Client: The target is the Cyclic-phosphate processing Receiver domain-containing protein: MKLYLDDVRDLPDDSFTLVRSYEEAVLFVKDNGIPPFISFDHDLGVDENENLLPTGYDFAKWLVDMDMDNIYKFPENFTFHVHSANPVGKANIEGYLNNYLKSR

The starting nanobody, numbered sequentially like the target, is: EVQLVESGGGLVQPGRSLTLSCAASGFIFSLYSVGWYRQAPGKQRELVAAIFTLVETYADSVKGRFTISRDNAKNSIYLQMNSLRPEDTALYYCARRRFGGGGRIETVWGQGTQVTVSS

Predicted complex (target, then binder):
Amino acid sequence: MKLYLDDVRDLPDDSFTLVRSYEEAVLFVKDNGIPPFISFDHDLGVDENENLLPTGYDFAKWLVDMDMDNIYKFPENFTFHVHSANPVGKANIEGYLNNYLKSR
Amino acid sequence: EVQLVESGGGLVQPGRSLTLSCAASGFIFSLYSVGWYRQAPGKQRELVAAIFTLVETYADSVKGRFTISRDNAKNSIYLQMNSLRPEDTALYYCARRRFGGGGRIETVWGQGTQVTVSS
């Protein structure tokens, strides 16, 4: 089971489940647990007042919180990719998740 | 200085309700996962409920009975506890948690407020 988080792009192939927002991604995990593979975008849009909606980085932080509290655990074979064109967002997600997964 | 202060604990009968409050200072409240943890005698501290970026998460043992809420204007979080059971008896802590630099989990705990559910 592979999760693809992106507010705009279509799926790269049929093996992915698509979620369009932080809230949808959280609901997916609540229903299914943390999948063995996630592809993250960082930028997930803005609201009507031009305030940022929660990002792929916020989702990565939420996943780590769930693992730390043993609510949803990363599967042993968990891997991820960051498909974001935002270099800062990509670096933040990669650094955060790699550091956490290495430290546990 | 980061501080968390709990209040609202007490002795209540089974089936009754109680509201806990936590006042926070010294940090930007919305940047952290904040929530309620509890520790019963002889047990490890466990998550009860947490809120991060408007998403609420609950331990299975309290789902449907407890509700967490946050008031950013008052820099406070609350725990509404309904249908209380004797097994909910514990010291309840407000906490701010994050995975930080150096690969460490950084947690700030409050002093705790006692909840006792007994006949």

Consultant: All structures and binding outcomes here are computed rather than measured.

Client: The first trial is L31S, at a binder CDR1 leucine with no stable target contact. Should this variant bind worse than the start?

Consultant: No, it is predicted to bind about the same, so the start remains the incumbent. Serine makes no lasting contact either, which probably explains the indifference.

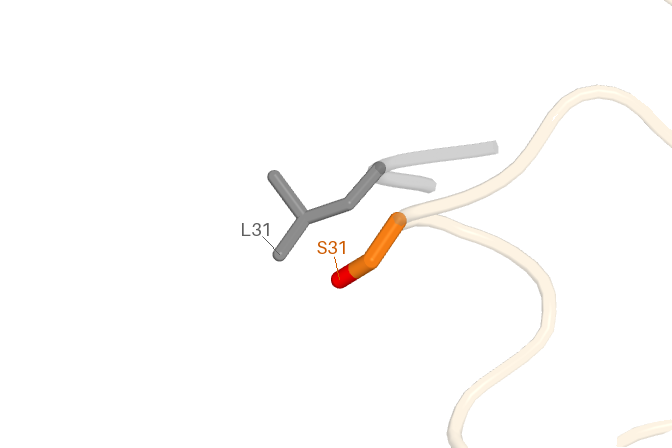
L31S, with the old side chain gray and the new orange; target residues, blue in other close-ups, are too distant to draw. In every panel, a dashed line is a polar contact in that particular model; only those that persist from model to model count as bonds in the text.

Client: Binder Phe99, in CDR3, rests against target Val64, Tyr96, Asn99 and Tyr100. How would binding shift with F99S?

Consultant: It would likely weaken greatly. No reliable binding arrangement emerges; small, polar serine presumably cannot cover this largely hydrophobic patch.

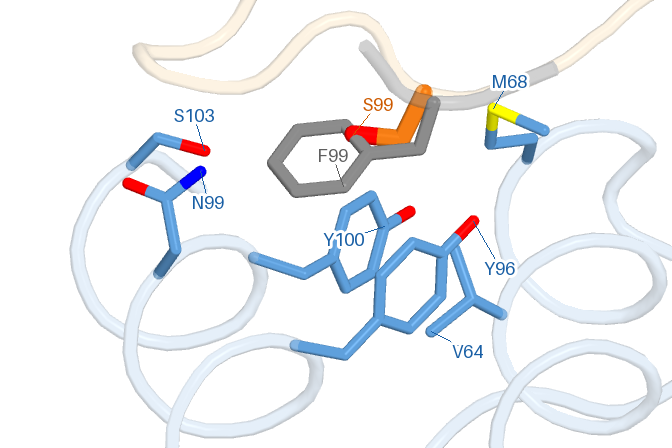
F99S beside target Val64, Tyr96, Asn99 and Tyr100.

Client: Binder Thr53 touches target Tyr22 and Pro54, while binder Gly102 and Arg104 lack stable contacts. Do T53V, G102F and R104G together reduce affinity?

Consultant: No, predicted affinity increases, and all three carry forward. Valine keeps both neighbors and adds target Asp58. Exchanging hydroxyl for methyl may suit those rings, but the credit is shared, although the other replacements make no lasting contact.

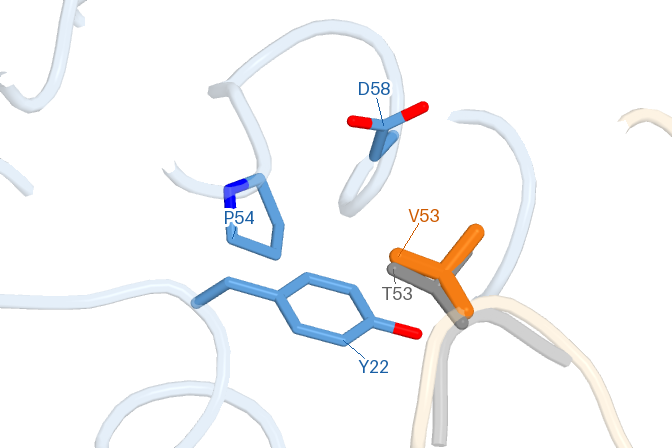
T53V beside target Tyr22, Pro54 and Asp58.

Client: Binder Glu56 has a backbone hydrogen bond to target Lys30; binder Gly100 has no regular partner. Should E56T with G100V bind worse than the incumbent?

Consultant: No, it is expected to bind better, and both stay. Threonine keeps the backbone bond and valine finds no partner, so the contacts leave the gain unexplained.

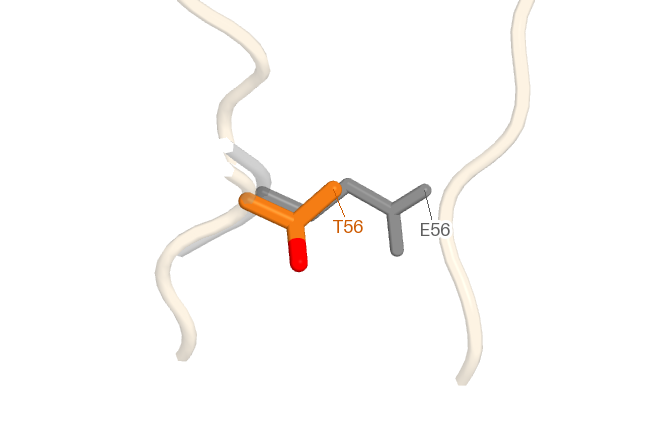
E56T, with no target residue close enough to draw.

Client: Binder Leu54 touches target Pro54, and binder Arg97 forms a salt bridge with target Asp69. How would binding shift with L54F and R97Y?

Consultant: It would likely weaken sharply, with no dependable placement of the binder. Losing the charge pair is a plausible cause, though neither replacement is isolated.

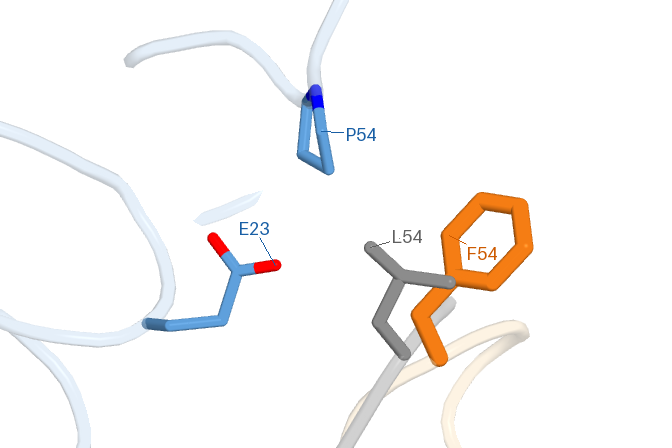
L54F, overlaid on the earlier pose, beside target Glu23 and Pro54.

Client: Binder Phe52 lies against target Asp58, Lys61 and Trp62, with a backbone bond to Tyr22. Binder Phe102 now has one to target Asn99. Do F52D and F102D reduce affinity?

Consultant: Yes, predicted affinity falls steeply. Binder Asp52 only hydrogen-bonds to target Tyr22, binder Asp102 grazes target Asn99, and binder Ser33 loses its bond to target Asp65. Lost ring packing and added negative charge near target carboxylates may both hurt.

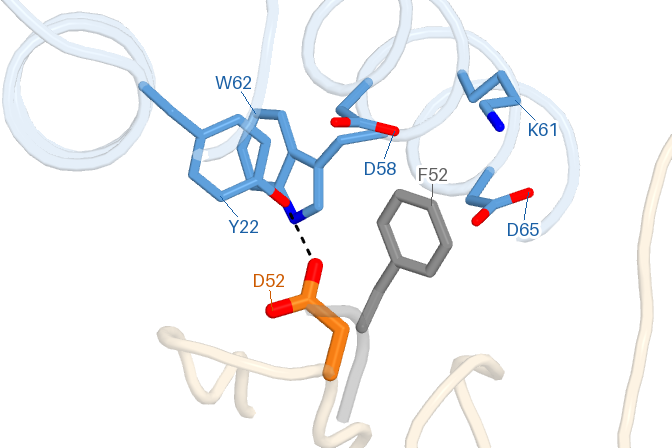
F52D beside target Tyr22, Asp58, Lys61, Trp62 and Asp65.

Client: Binder Val55 sits against target Tyr22 and Val26. Should V55L bind worse than the incumbent?

Consultant: Yes, far worse by prediction, and no trustworthy complex emerges. Leucine is also hydrophobic, so its longer, differently branched shape probably fits poorly against this helix.

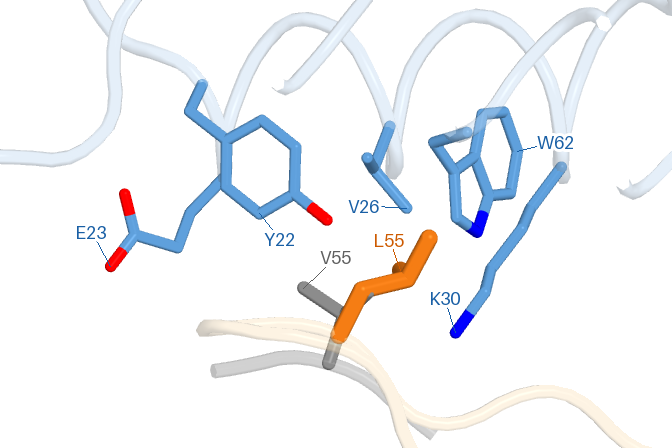
V55L, overlaid on the earlier pose, beside target Tyr22, Val26 and Trp62.

Client: Binder Gly101 brushes target Asn99, and binder Ile105 contacts target Met68. How would binding shift with G101Q and I105M?

Consultant: It would likely weaken in the model. Glutamine reaches target Gly95 and Asn99, and methionine retains target Met68, but binder Thr57 loses a hydrogen bond to target Trp62. Ordering two flexible side chains may cost more than it returns.

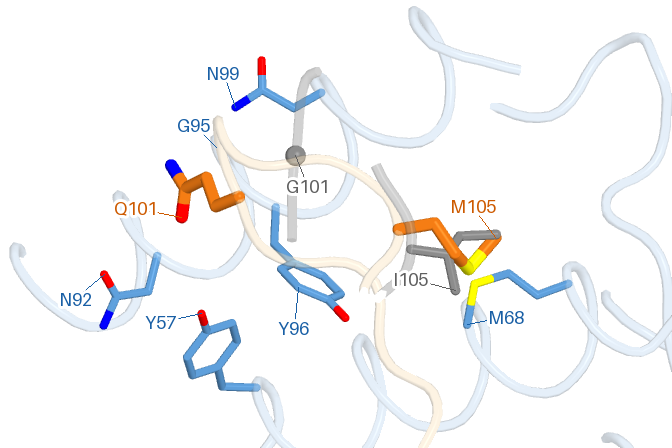
G101Q and I105M beside target Met68, Gly95, Tyr96 and Asn99.

Client: Does L54F with F102R reduce affinity? The binder's leucine touches target Pro54, and its Phe102 has the backbone bond to target Asn99.

Consultant: Yes, computed affinity decreases. Binder Phe54 adds target Glu23, but arginine only skims target Asn99, and binder Phe52 loses its bond to target Tyr22. The bulkier ring may displace CDR2, though either replacement could be responsible.

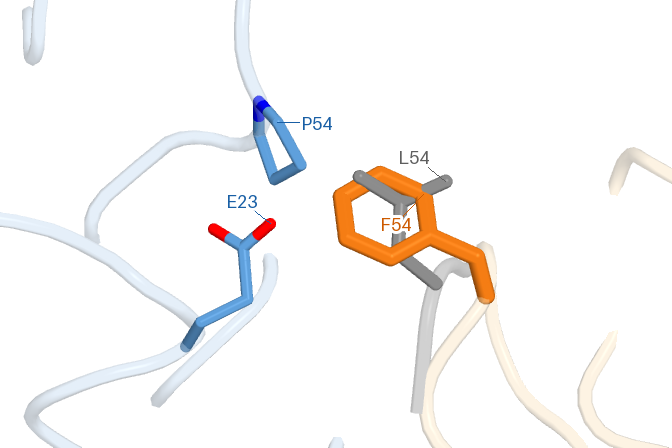
L54F beside target Glu23 and Pro54.

Client: Binder Phe99 covers its patch around target Val64, binder Phe102 bonds to target Asn99, and binder Ile105 meets target Met68. Should F99M, F102N and I105A together bind worse?

Consultant: Yes, they are predicted to trail the incumbent. On the target, methionine keeps Tyr96, Asn99 and Tyr100 but loses Val64, asparagine holds nothing, and alanine still reaches Met68. Reduced hydrophobic bulk across CDR3 may be the cost.

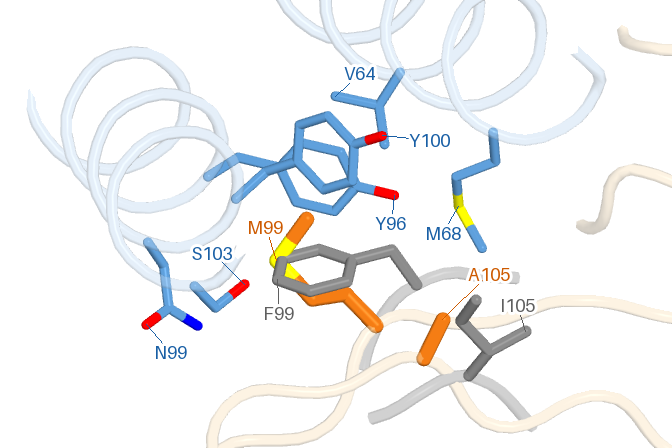
F99M and I105A beside target Val64, Met68, Tyr96 and Tyr100.

Client: Binder Tyr32, in CDR1, makes no persistent target contact. How would binding shift with Y32D?

Consultant: It is predicted to strengthen, so Y32D joins the incumbent. Aspartate makes no persistent contact either, so the interface offers no direct explanation.

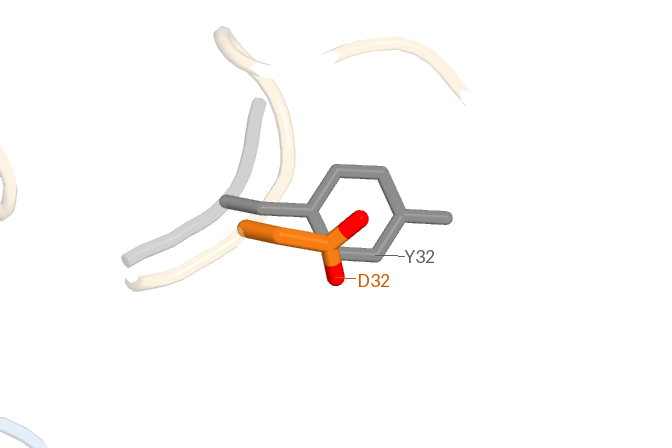
Y32D, with no target residue near enough to show.

Client: Binder Leu54 touches target Pro54, and binder Arg98 grazes target Met68. Do L54I and R98Y reduce affinity?

Consultant: Yes, modelled affinity decreases. Isoleucine adds target Tyr22 and Glu23, while tyrosine finds no partner. Binder Val53 loses its backbone bond to target Tyr22, and binder Phe99 trades target Val64 and Asn99 for Lys61, suggesting that both loops shift.

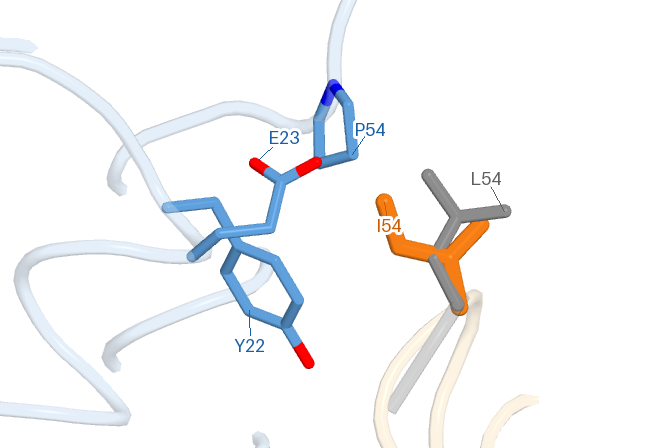
L54I beside target Tyr22, Glu23 and Pro54.

Client: Should R98W alone, replacing that arginine near target Met68, bind worse than the incumbent?

Consultant: Yes, weaker binding is expected. Tryptophan makes no stable contact, and binder Phe99 loses target Val64, Asn99 and Tyr100 while gaining Lys61. An aromatic at binder position 98 may unsettle its neighbor.

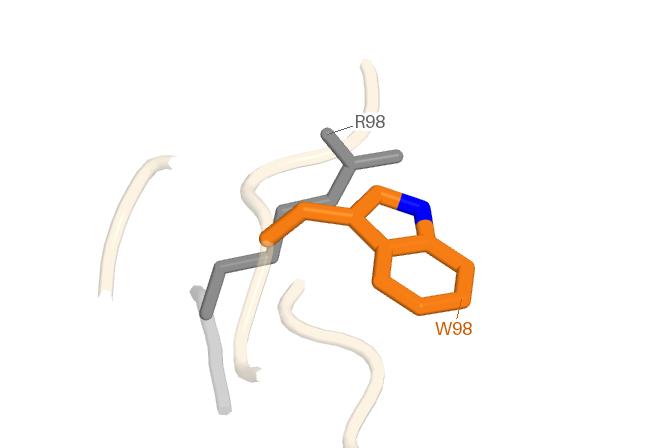
R98W, with the old binder overlaid on the new pose and no target residue close enough to draw.

Client: Binder Val53 contacts target Tyr22, Pro54 and Asp58; binder Thr57 bonds to target Trp62 and touches Met66; binder Phe99 occupies its patch around target Tyr96. How would binding shift with V53Y, T57I and F99M?

Consultant: It would likely weaken greatly, and the binder cannot be placed reliably. Crowding by tyrosine, loss of threonine's hydroxyl and loss of phenylalanine's ring could each contribute.

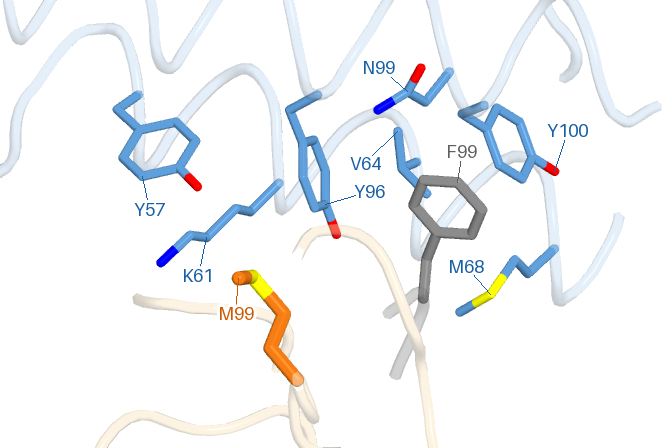
F99M, overlaid on the earlier pose, beside target Val64, Tyr96, Asn99 and Tyr100.

Client: Do V53Q, T56D and R98Q reduce affinity? The old residues respectively nestle by target Tyr22, Pro54 and Asp58, bond to Lys30, and brush Met68.

Consultant: Yes, predicted affinity drops sharply. Binder Gln53 keeps its backbone bond to target Tyr22 but moves to Lys61, Trp62 and Asp65. Binder Asp56 and Gln98 merely skim target Lys30 and Met68. Binder Phe52 changes partners too, suggesting that CDR2 slips out of place.

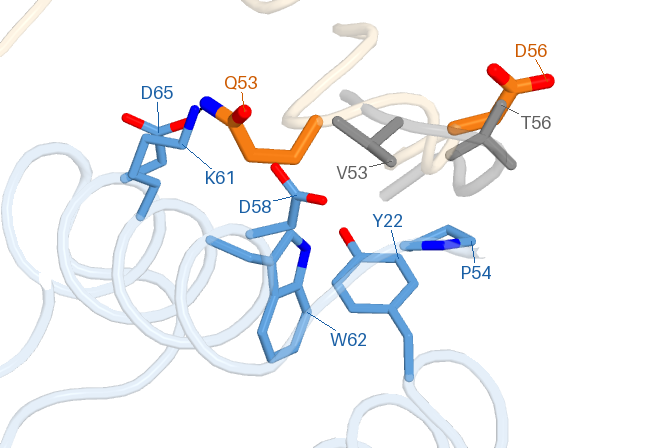
V53Q and T56D beside target Tyr22, Lys61, Trp62 and Asp65.

Client: Binder Phe29 has no stable target contact, and binder Ile105 leans on target Met68. Should F29S with I105V bind worse than the incumbent?

Consultant: No, it is predicted to bind better, and both carry forward. Serine stays unengaged, valine keeps target Met68, and binder Gly104 gains a backbone bond to target Tyr96. Binder Phe99 trades target Val64 and Asn99 for Lys61 and Asp65. Smaller valine may let CDR3 resettle, though its contribution is not isolated.

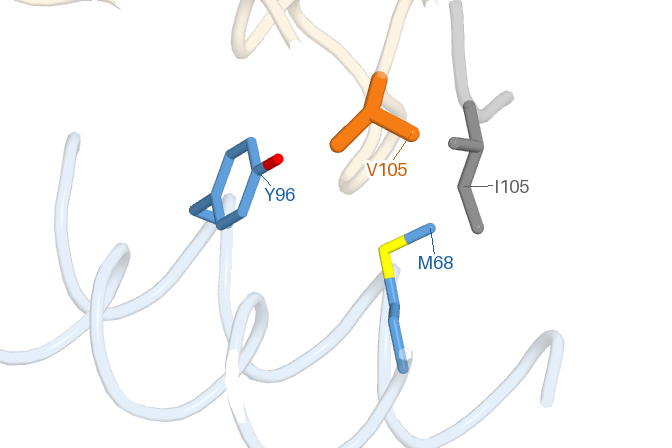
I105V beside target Met68 and Tyr96, with the old binder overlaid on the new pose.

Client: Binder Arg97 now forms salt bridges with target Asp65 and Asp69, bonds to the Asp65 backbone and touches Met68. How would binding shift with R97S?

Consultant: It would likely weaken drastically, leaving no credible complex. Serine has neither the charge nor the reach for those carboxylates, and lost charge could also explain the R97Y trial.

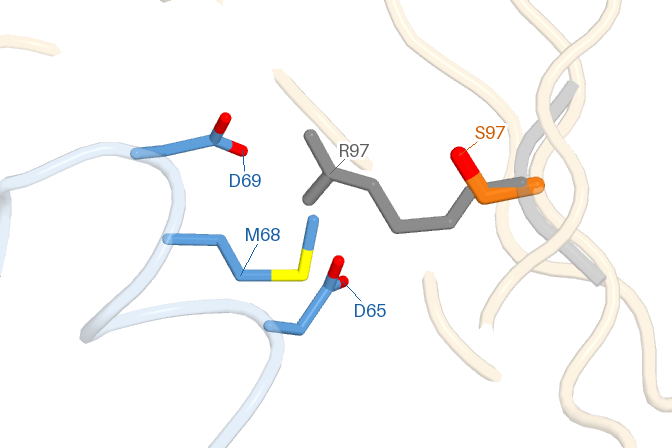
R97S, overlaid on the earlier pose, beside target Asp65, Met68 and Asp69.

Client: Binder Phe52 bonds through its backbone to target Tyr22 and rests on Lys61 and Trp62; binder Phe102 now only brushes target Asn99. Do F52R and F102D reduce affinity?

Consultant: Yes, computed affinity decreases. Arginine keeps target Lys61 and Trp62 and forms a salt bridge with Asp65, while aspartate makes a backbone bond to target Asn99. However, binder Ser33 and Val53 lose their bonds to target Asp65 and Tyr22. Since F102D also accompanied F52D, arginine appears less damaging than aspartate at position 52, perhaps because it preserves some packing and complements the nearby charge.

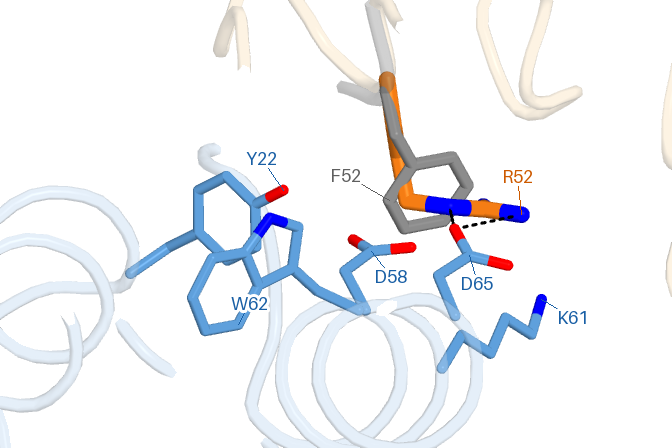
F52R beside target Tyr22, Lys61, Trp62 and Asp65.

Client: Which design comes out best?

Consultant: The incumbent carrying F29S, Y32D, T53V, E56T, G100V, G102F, R104G and I105V. It is predicted to bind far better than the start, with a confidently modelled interface: EVQLVESGGGLVQPGRSLTLSCAASGFISSLDSVGWYRQAPGKQRELVAAIFVLVTTYADSVKGRFTISRDNAKNSIYLQMNSLRPEDTALYYCARRRFVGFGGVETVWGQGTQVTVSS

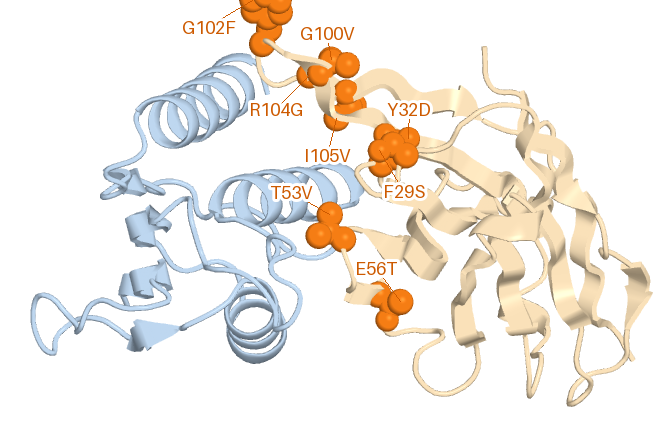
The final complex, target pale blue and binder pale orange, with side chains that differ from the start as orange spheres.

Client: What does this target want from a binder?

Consultant: In the binder's CDR2, the predictions favor closely fitted hydrophobic residues: aromatic Phe52 against target Lys61 and Trp62, compact Val53 and Val55 around target Tyr22, and Leu54 on target Pro54. Backbone bonds to target Tyr22 and Lys30 accompany them.

In its CDR3, they favor positive Arg97 facing target Asp65 and Asp69, aromatic Phe99 beside target Tyr96, and modestly sized Val105 on target Met68. The binder's Ser33, Tyr37 and Leu47 supply further contacts around those target aspartates, though no trial varies them.

They argue against removing the charge at binder position 97, enlarging 55, putting aromatics at 98, or exchanging the rings at 52 and 99 for polar groups. Extra contacts alone are a poor guide, since several variants gain some, lose established hydrogen bonds, and are predicted to bind worse.